# Side-chain replacements in a nanobody against the zinc uptake regulation protein

The target is the zinc uptake regulation protein, a bacterial regulator of zinc import genes. The site lies mainly on helices, with an adjoining loop and strands.

Target sequence: MQRMTRQRAAVSEVLADTEDFRSAQQLHDMLREAGHSVGLATVYRTMQTLAENGDVDVLRNAEGESLFRRCRKQVHHHHLVCRVCGRTVELDAGIVEQWAAEVGQSHGFVDVEHTAELFGTCAECTAAGAVGTRDA

Starting nanobody: QVQLVESGGGLVQSGDSLRLSCTASGRLSDFIVVGWYRQAPGKRRELVADISLQGYTDYADSVKGRFTISRDNTKDTVYLQMNSLKPEDTAVYYCNALKRFSTTEYWGKGTQVTVSS

Computed backbone of the complex, before any changes:
């Protein structure tokens, strides 16, 4: 338990350094670059614990992989996320919100909820991929 | 309840190779991370190698370049290929599996690896 407390603190510190969503592997890489010796299982378990406690935001990508970010006080729940590095752009959801409300009303629904996340590859990763994705 | 059964341990000479196997009684694909830990007498258990369902691997610095972890979900088995073994690799090796979307994990009972000089 004490080891998990130190590792949880290290994870929280790394999460505080970015507003982007990160996979457990990306978080693991960041922790090792910061000098922490932690395993993949520890990172996954820590992130799952934080998510269950509501301490981090979680997205699920198309491959079923969980992406994590420290919780934010934001009114927008729509993001454009790089599927490679997790770079995140907050979206103006006005048009999507209006469309969702109109569809719900036209079919007699109330309290309509939606989730909409966009995934793509950012310019930096595209440039790096065009240069650095060759297998050795 | 899932059981993890290790095999392949034994007594070998310095410089030898061993391959450890860990077979799950359930589907290995239910686990997001599987791996190997080891514990030498008088020391605490330490990570040796992990592998995720996606194929991402991590190794302790002391074994990088010598050990290779792999998982075969069709055989519900995770492997640790240990090359260039050293006396300091002597330990009980434990298989570990972390369930997807959970904090639930399972441990094997361990297999002894002894490397003589």
């Amino acid at each position: 338990m004490q080891r998990m407390t130190r590792q949880r603190a290290a994870v929280s510190e790394v999460l505080a350094d970015t507003e982007d969503f990160r996979s457990a592997q990306q978080l693991h890489d960041m922790l090792r670059e910061a000098g922490h010796s932690v395993g993949l299982a520890t990172v996954y378990r820590t992130m799952q614990t934080l998510a269950e406690n509501g301490d981090v935001d979680v997205l699920r990508n198309a491959e079923g992989e969980s992406l994590f970010r420290r919780c934010r006080k934001q009114v927008h729940h729509h993001h454009l996320v790089c599927r490679v590095c997790g770079r995140t752009v907050e979206l103006d959801a006005g048009i999507v919100e209006q469309w969702a409300a109109e569809v719900g009303q036209s079919h007699g629904f109330v309290d309509v909820e939606h989730t909409a996340e966009l995934f793509g590859t950012c310019a930096e990763c595209t440039a790096a991929g065009a240069v650095g994705t060759r297998d050795a | 309840q899932v059981q993890l059964v290790e095999s392949g341990g034994g007594l070998v000479q310095s410089g030898d190779s061993l391959r450890l196997s860990c077979t799950a009684s359930g589907r290995l694909s239910d686990f997001i991370v599987v791996g190997w830990y080891r514990q030498a007498p008088g020391k605490r258990r330490e990570l040796v190698a992990d592998i995720s369902l996606q194929g991402y691997t991590d190794y302790a610095d002391s074994v990088k370049g010598r050990f290779t972890i792999s998982r075969d979900n069709t055989k519900d088995t995770v492997y640790l290929q240990m090359n260039s073994l050293k006396p300091e690799d002597t330990a009980v090796y434990y298989c570990n599996a972390l369930k997807r979307f959970s904090t639930t994990e399972y441990w094997g009972k361990g297999t002894q690896v002894t490397v003589s000089s």

All structures and binding outcomes here are computed, and none comes from an experiment. Numbering is sequential along each chain, not by an antibody scheme. Each candidate is built on the running best, initially the starting nanobody, and compared with it.

## V33A

The binder's Val33, in CDR1, packs against target Leu40, Ala41 and Tyr44. Is V33A something I'd regret ordering? Probably; predicted binding gets worse. No reliable pose emerges, but alanine is presumably too small to cover this hydrophobic patch.

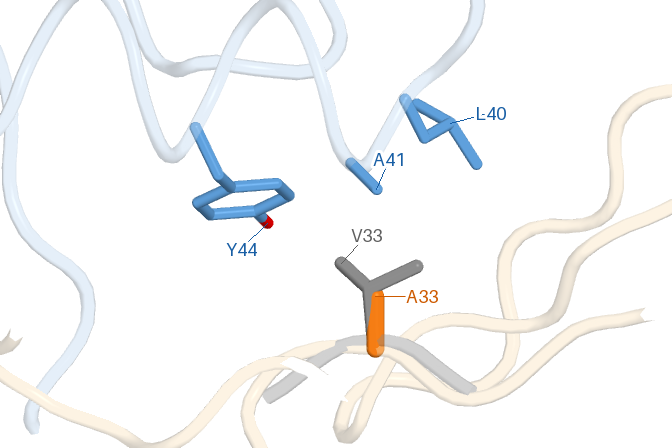
V33A, laid onto the earlier design's pose, beside target Leu40, Ala41 and Tyr44, with the old side chain gray, the new one orange and target residues blue. Dashes in these pictures mark polar contacts in a single prediction; the text goes by what most predictions agree on, which may be fewer bonds.

## D58E

In CDR2, Asp58 packs against and hydrogen-bonds to target His28, and forms a salt bridge with Arg32. Would D58E hurt how the binder sticks? No, it is predicted to have little effect.

Glu58 keeps the His28 bond, loses the salt bridge and reaches target Gly39 and Leu40, bonding to the latter's backbone. Meanwhile, binder Asp50 loses its bonds to the target backbone. Gains and losses appear to cancel, and the starting design stays.

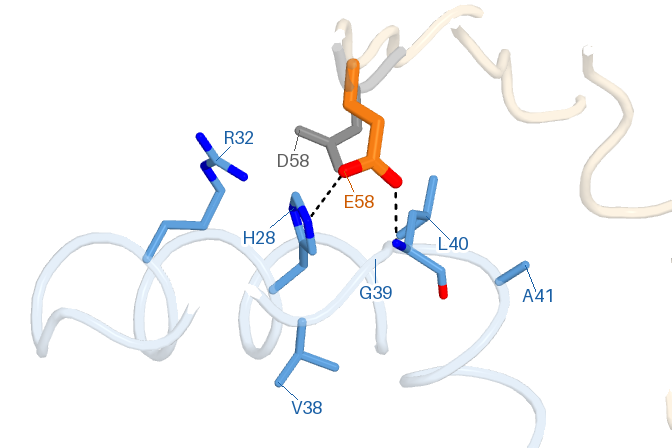
D58E with target His28, Arg32, Gly39 and Leu40.

## Y56V

Tyr56, also in CDR2, rests against target Gln25. Does Y56V bring stronger binding than the running best? No, predicted binding weakens. The candidate has no dependable pose to inspect, though valine plausibly lacks the ring's reach and polar tip.

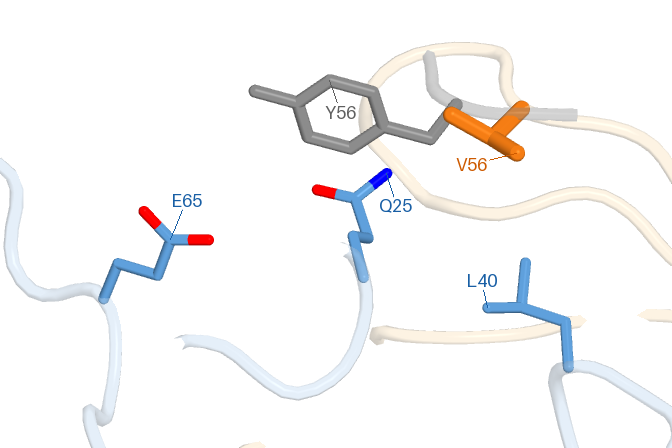
Y56V with target Gln25, Leu40 and Glu65.

## D50I/S102Y

Asp50 in CDR2 packs on target Leu40 and hydrogen-bonds to the backbone of Leu40 and Ala41, while Ser102 in CDR3 grazes target Gln48. Would I regret ordering D50I/S102Y? Probably; computed binding is worse, and the pose is uncertain. Isoleucine's side chain cannot make those hydrogen bonds, but the bulky tyrosine could also be responsible.

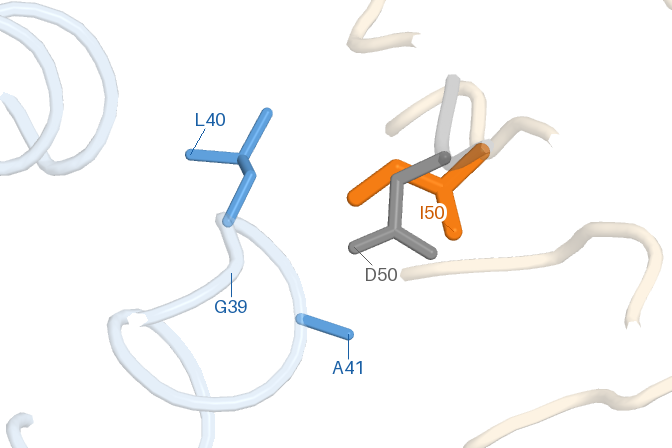
D50I with target Gly39, Leu40 and Ala41.

## D58N

Asp58 still engages target His28 and Arg32. Would D58N hurt binding? No, it is predicted to help, and this candidate becomes the running best.

Asn58 hydrogen-bonds to both residues and packs on His28 and Leu40. Unlike glutamate, it keeps aspartate's length, which may let it suit this spot without disturbing binder Asp50. The salt bridge seems dispensable.

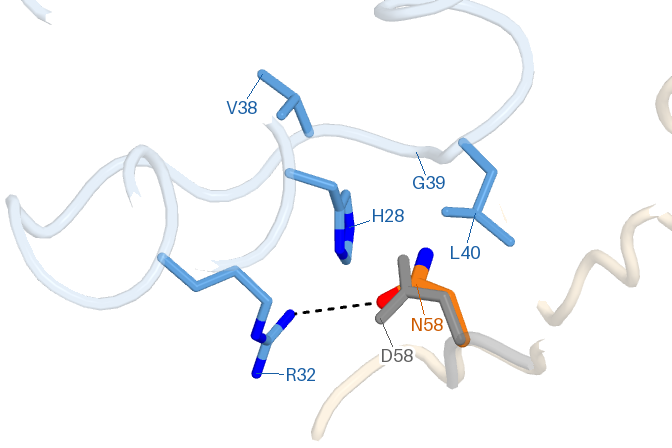
D58N with target His28, Arg32 and Leu40.

## I32M/D50E

Ile32 in CDR1 lies against target Tyr44, and Asp50 holds the backbone of target Leu40 and Ala41. Does I32M/D50E strengthen binding? Yes, stronger binding is predicted, and both replacements carry forward.

Met32 stays on Tyr44. Glu50 keeps the backbone bonds and adds packing on target Gly39, while binder Asn58 leaves Leu40. A longer acid may reach the backbone NH groups more comfortably, but neither replacement is tried alone, so the credit cannot be assigned.

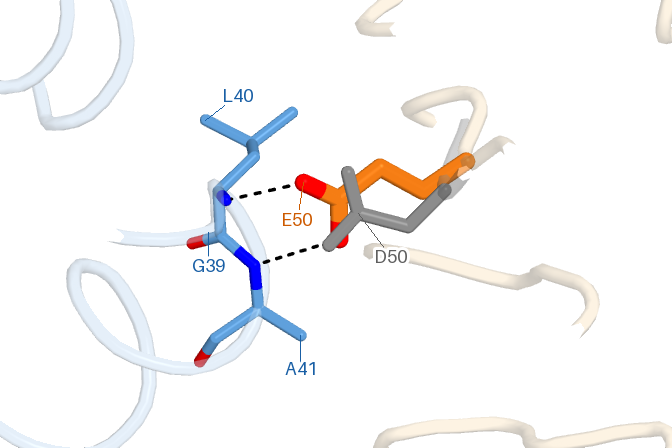
D50E with target Gly39, Leu40 and Ala41.

## R100Q

Arg100 in CDR3 only brushes target Glu63 and Gly64. Is R100Q an order I'd regret? No, modelled binding improves, making this the running best.

Gln100 makes only slight contact with target Tyr44, so contacts do not explain the gain. A neutral, polar residue may suit the loop's shape or its arginine-rich surroundings on the target.

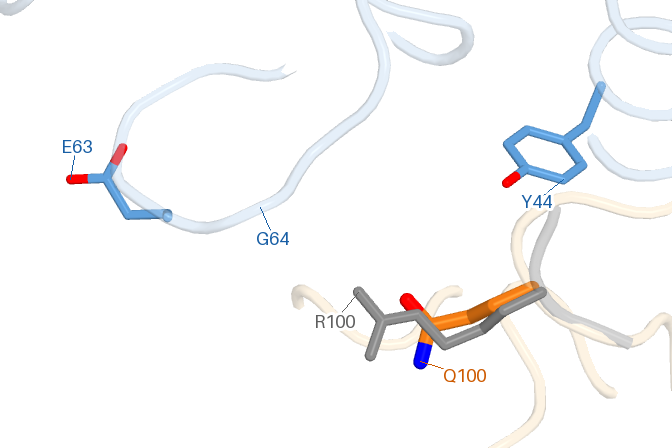
R100Q with target Tyr44, Glu63 and Gly64.

## Y56F

In the running best, Tyr56 packs on target Gln25, His28 and Leu40 and hydrogen-bonds to His28 and Asp29. Would Y56F hurt binding? Yes, it is predicted to hurt, so tyrosine stays.

Phe56 retains only the Gln25 contact. The missing hydroxyl probably both supplies the hydrogen bonds and holds the ring against the helix.

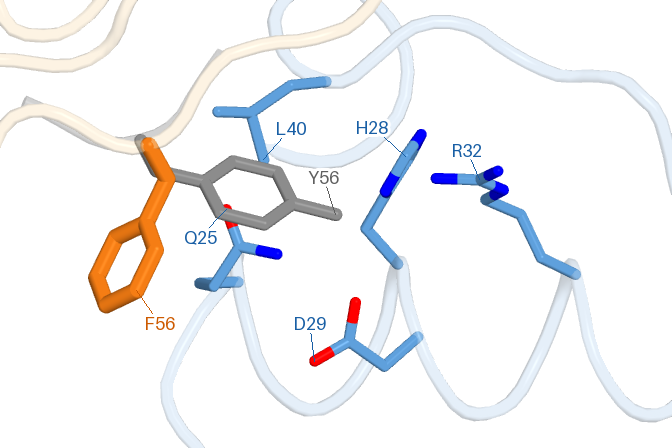
Y56F with target Gln25, His28, Asp29 and Leu40.

## L98F

Leu98 in CDR3 sits among target Ala41, Tyr44 and Arg45. Does L98F give stronger binding than the running best? No, predicted binding weakens sharply.

Phe98 exchanges Ala41 for target Gln48. Binder Val33 gains contact with Tyr44, but the backbone of binder Phe101 loses its hydrogen bond to that residue. The ring seems too bulky for leucine's niche and may displace the loop.

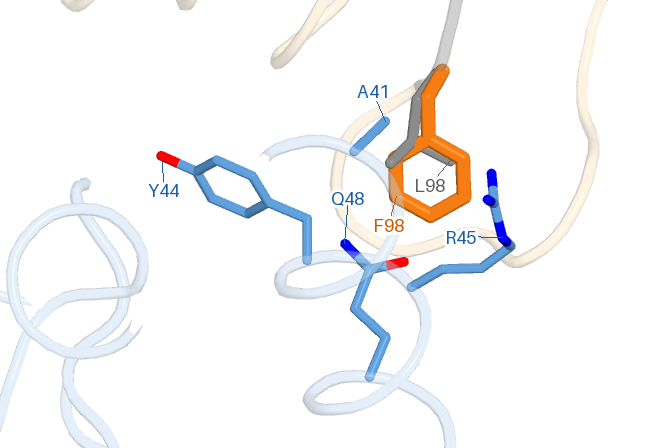
L98F with target Ala41, Tyr44, Arg45 and Gln48.

## L98Y

Leu98 remains against target Ala41, Tyr44 and Arg45. Would I regret ordering L98Y? Very likely; computed binding is far worse.

Tyr98 hydrogen-bonds to target Gln48 but leaves Ala41. Binder Phe101 switches its backbone bond from Tyr44 to Gln48 and comes off target Arg60, while binder Thr103 loses Arg45. The new bonds apparently cannot compensate for a rearranged CDR3.

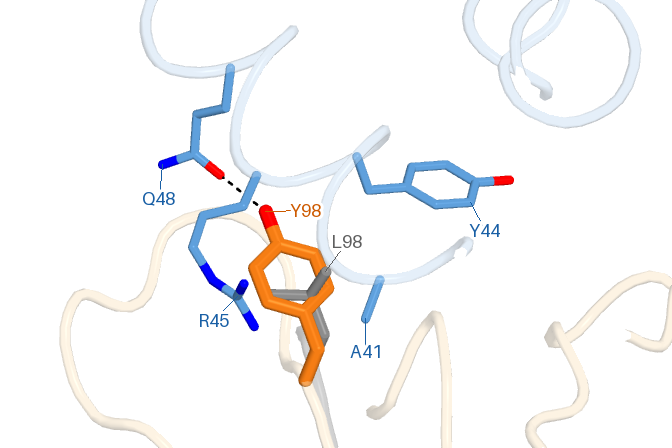
L98Y with target Ala41, Tyr44, Arg45 and Gln48.

## F101Y

Phe101 in CDR3 packs on target Arg60, and its backbone hydrogen-bonds to target Tyr44. Would F101Y hurt binding? No, it should help according to the prediction, and it joins the running best.

Tyr101 keeps both contacts, packs on target Gly64 and hydrogen-bonds to that residue's backbone. The hydroxyl likely adds an anchor that outweighs binder Thr103's lost contact with target Thr49.

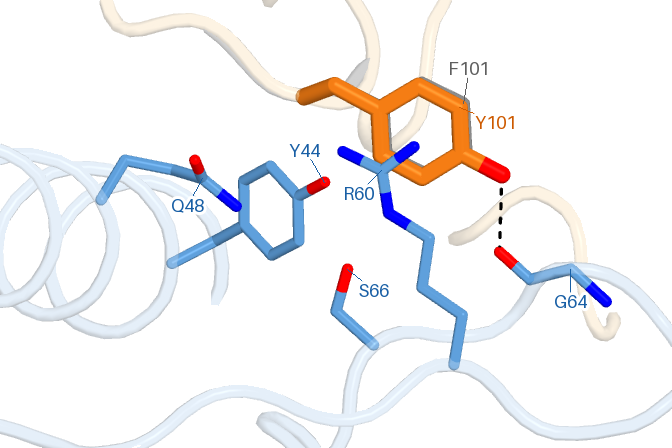
F101Y with target Tyr44, Arg60 and Gly64.

## L98I/K99S

Leu98 contacts target Ala41, Tyr44 and Arg45, and its neighbor Lys99 skims Tyr44. Does L98I/K99S strengthen binding? No, predicted binding is much weaker.

Ile98 loses Tyr44, Ser99 makes no lasting contact, and binder Tyr101 loses Arg60 and its bonds to Tyr44 and Gly64. Isoleucine's different branching may unsettle CDR3, as the aromatic rings appear to, but the serine could contribute too.

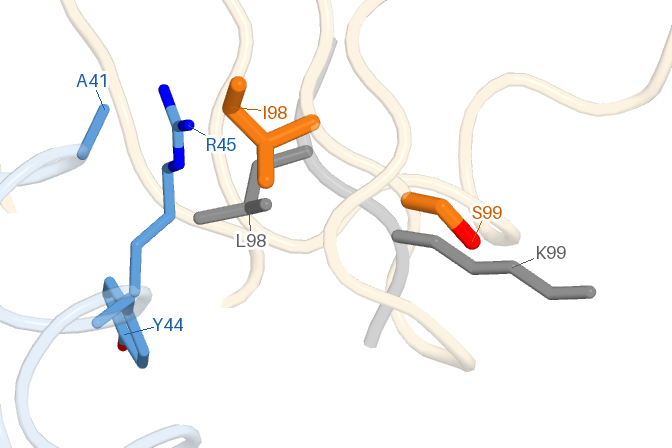
L98I/K99S with target Ala41, Tyr44 and Arg45.

## Y56I/E105Y

Tyr56 engages target Gln25, His28, Asp29 and Leu40, while Glu105 in CDR3 forms a salt bridge with target Arg45. Is Y56I/E105Y an order I'd regret? Very likely; modelled binding is far worse.

Ile56 keeps only Gln25. Tyr105 packs on Ala41 and Arg45, and binder Thr103 gains contacts with Arg45 and Thr49, but the salt bridge is gone. Losing the polar interactions at either position, or both, could explain the drop.

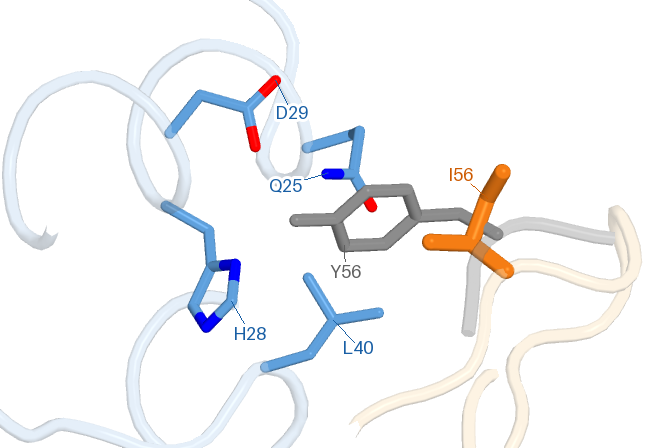
Y56I with target Gln25, His28, Asp29 and Leu40.

## Q100I

Gln100 lightly touches target Tyr44 and Gly64. Would Q100I hurt binding? Yes, it is predicted to, so glutamine stays.

Ile100 has no persistent target contact, binder Leu98 loses Arg45, and binder Tyr101 loses its backbone bond to Tyr44. This position probably acts through loop shape, which a branched, hydrophobic side chain may disturb.

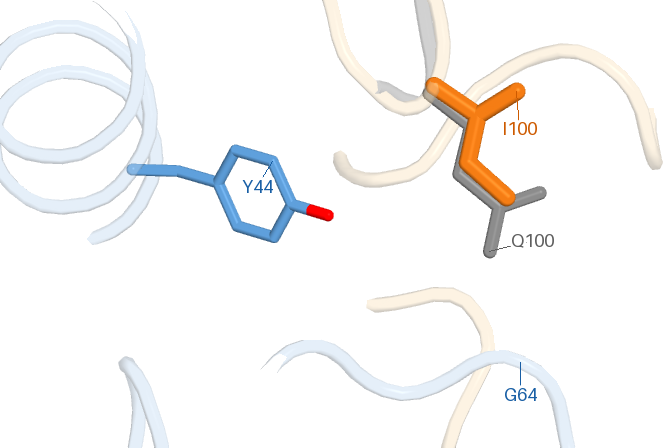
Q100I with target Tyr44 and Gly64.

## E105I

Glu105 pairs with the positive charge of target Arg45. Does E105I bring stronger binding than the running best? No, computed binding weakens. Ile105 packs against Arg45, but, as with tyrosine here, packing seems a poor substitute for the salt bridge.

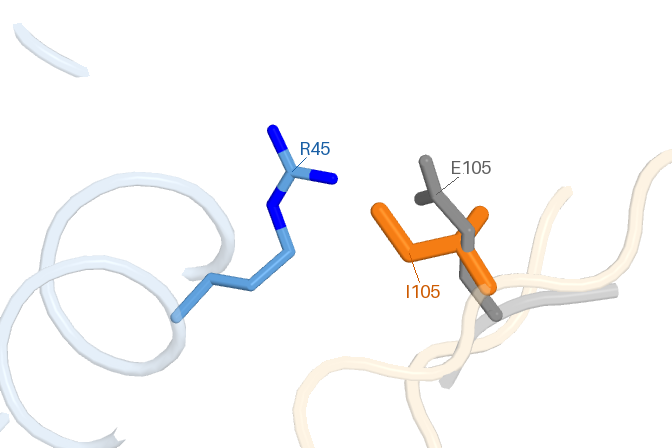
E105I with target Arg45.

## The overall best design

The best design carries I32M/D50E/D58N/R100Q/F101Y. It is predicted to bind far better than the starting nanobody, although confidence in its modelled interface is moderate.

Final sequence: QVQLVESGGGLVQSGDSLRLSCTASGRLSDFMVVGWYRQAPGKRRELVAEISLQGYTNYADSVKGRFTISRDNTKDTVYLQMNSLKPEDTAVYYCNALKQYSTTEYWGKGTQVTVSS

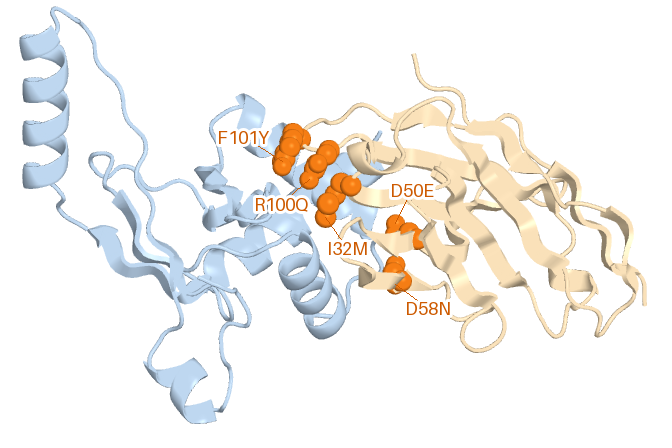
The whole final complex, with the target pale blue, the binder pale orange and side chains that differ from the start as orange spheres.

## What this target wants from a binder

The predictions favor well-fitted hydrophobic side chains over target Leu40, Ala41 and Tyr44: valine at binder position 33 and leucine at 98, with methionine at 32 supported only as part of a pair.

Around that patch, they favor polar groups with specific partners. An acid at binder position 50 holds the backbone of target Leu40 and Ala41, and Glu105 pairs with target Arg45. Tyr56 bonds to target His28 and Asp29, and Tyr101 to the backbone of target Gly64. Neutral, polar residues fare best at binder positions 58 and 100, although Asn58 retains only its packing on His28 in the final model.

The predictions argue against shrinking Val33, placing aromatic rings at 98, removing the hydroxyl at 56, or putting isoleucine at 100 or 105. They also favor preserving the shape of CDR3, since every candidate that loses the bond between position 101's backbone and target Tyr44 has weaker predicted binding.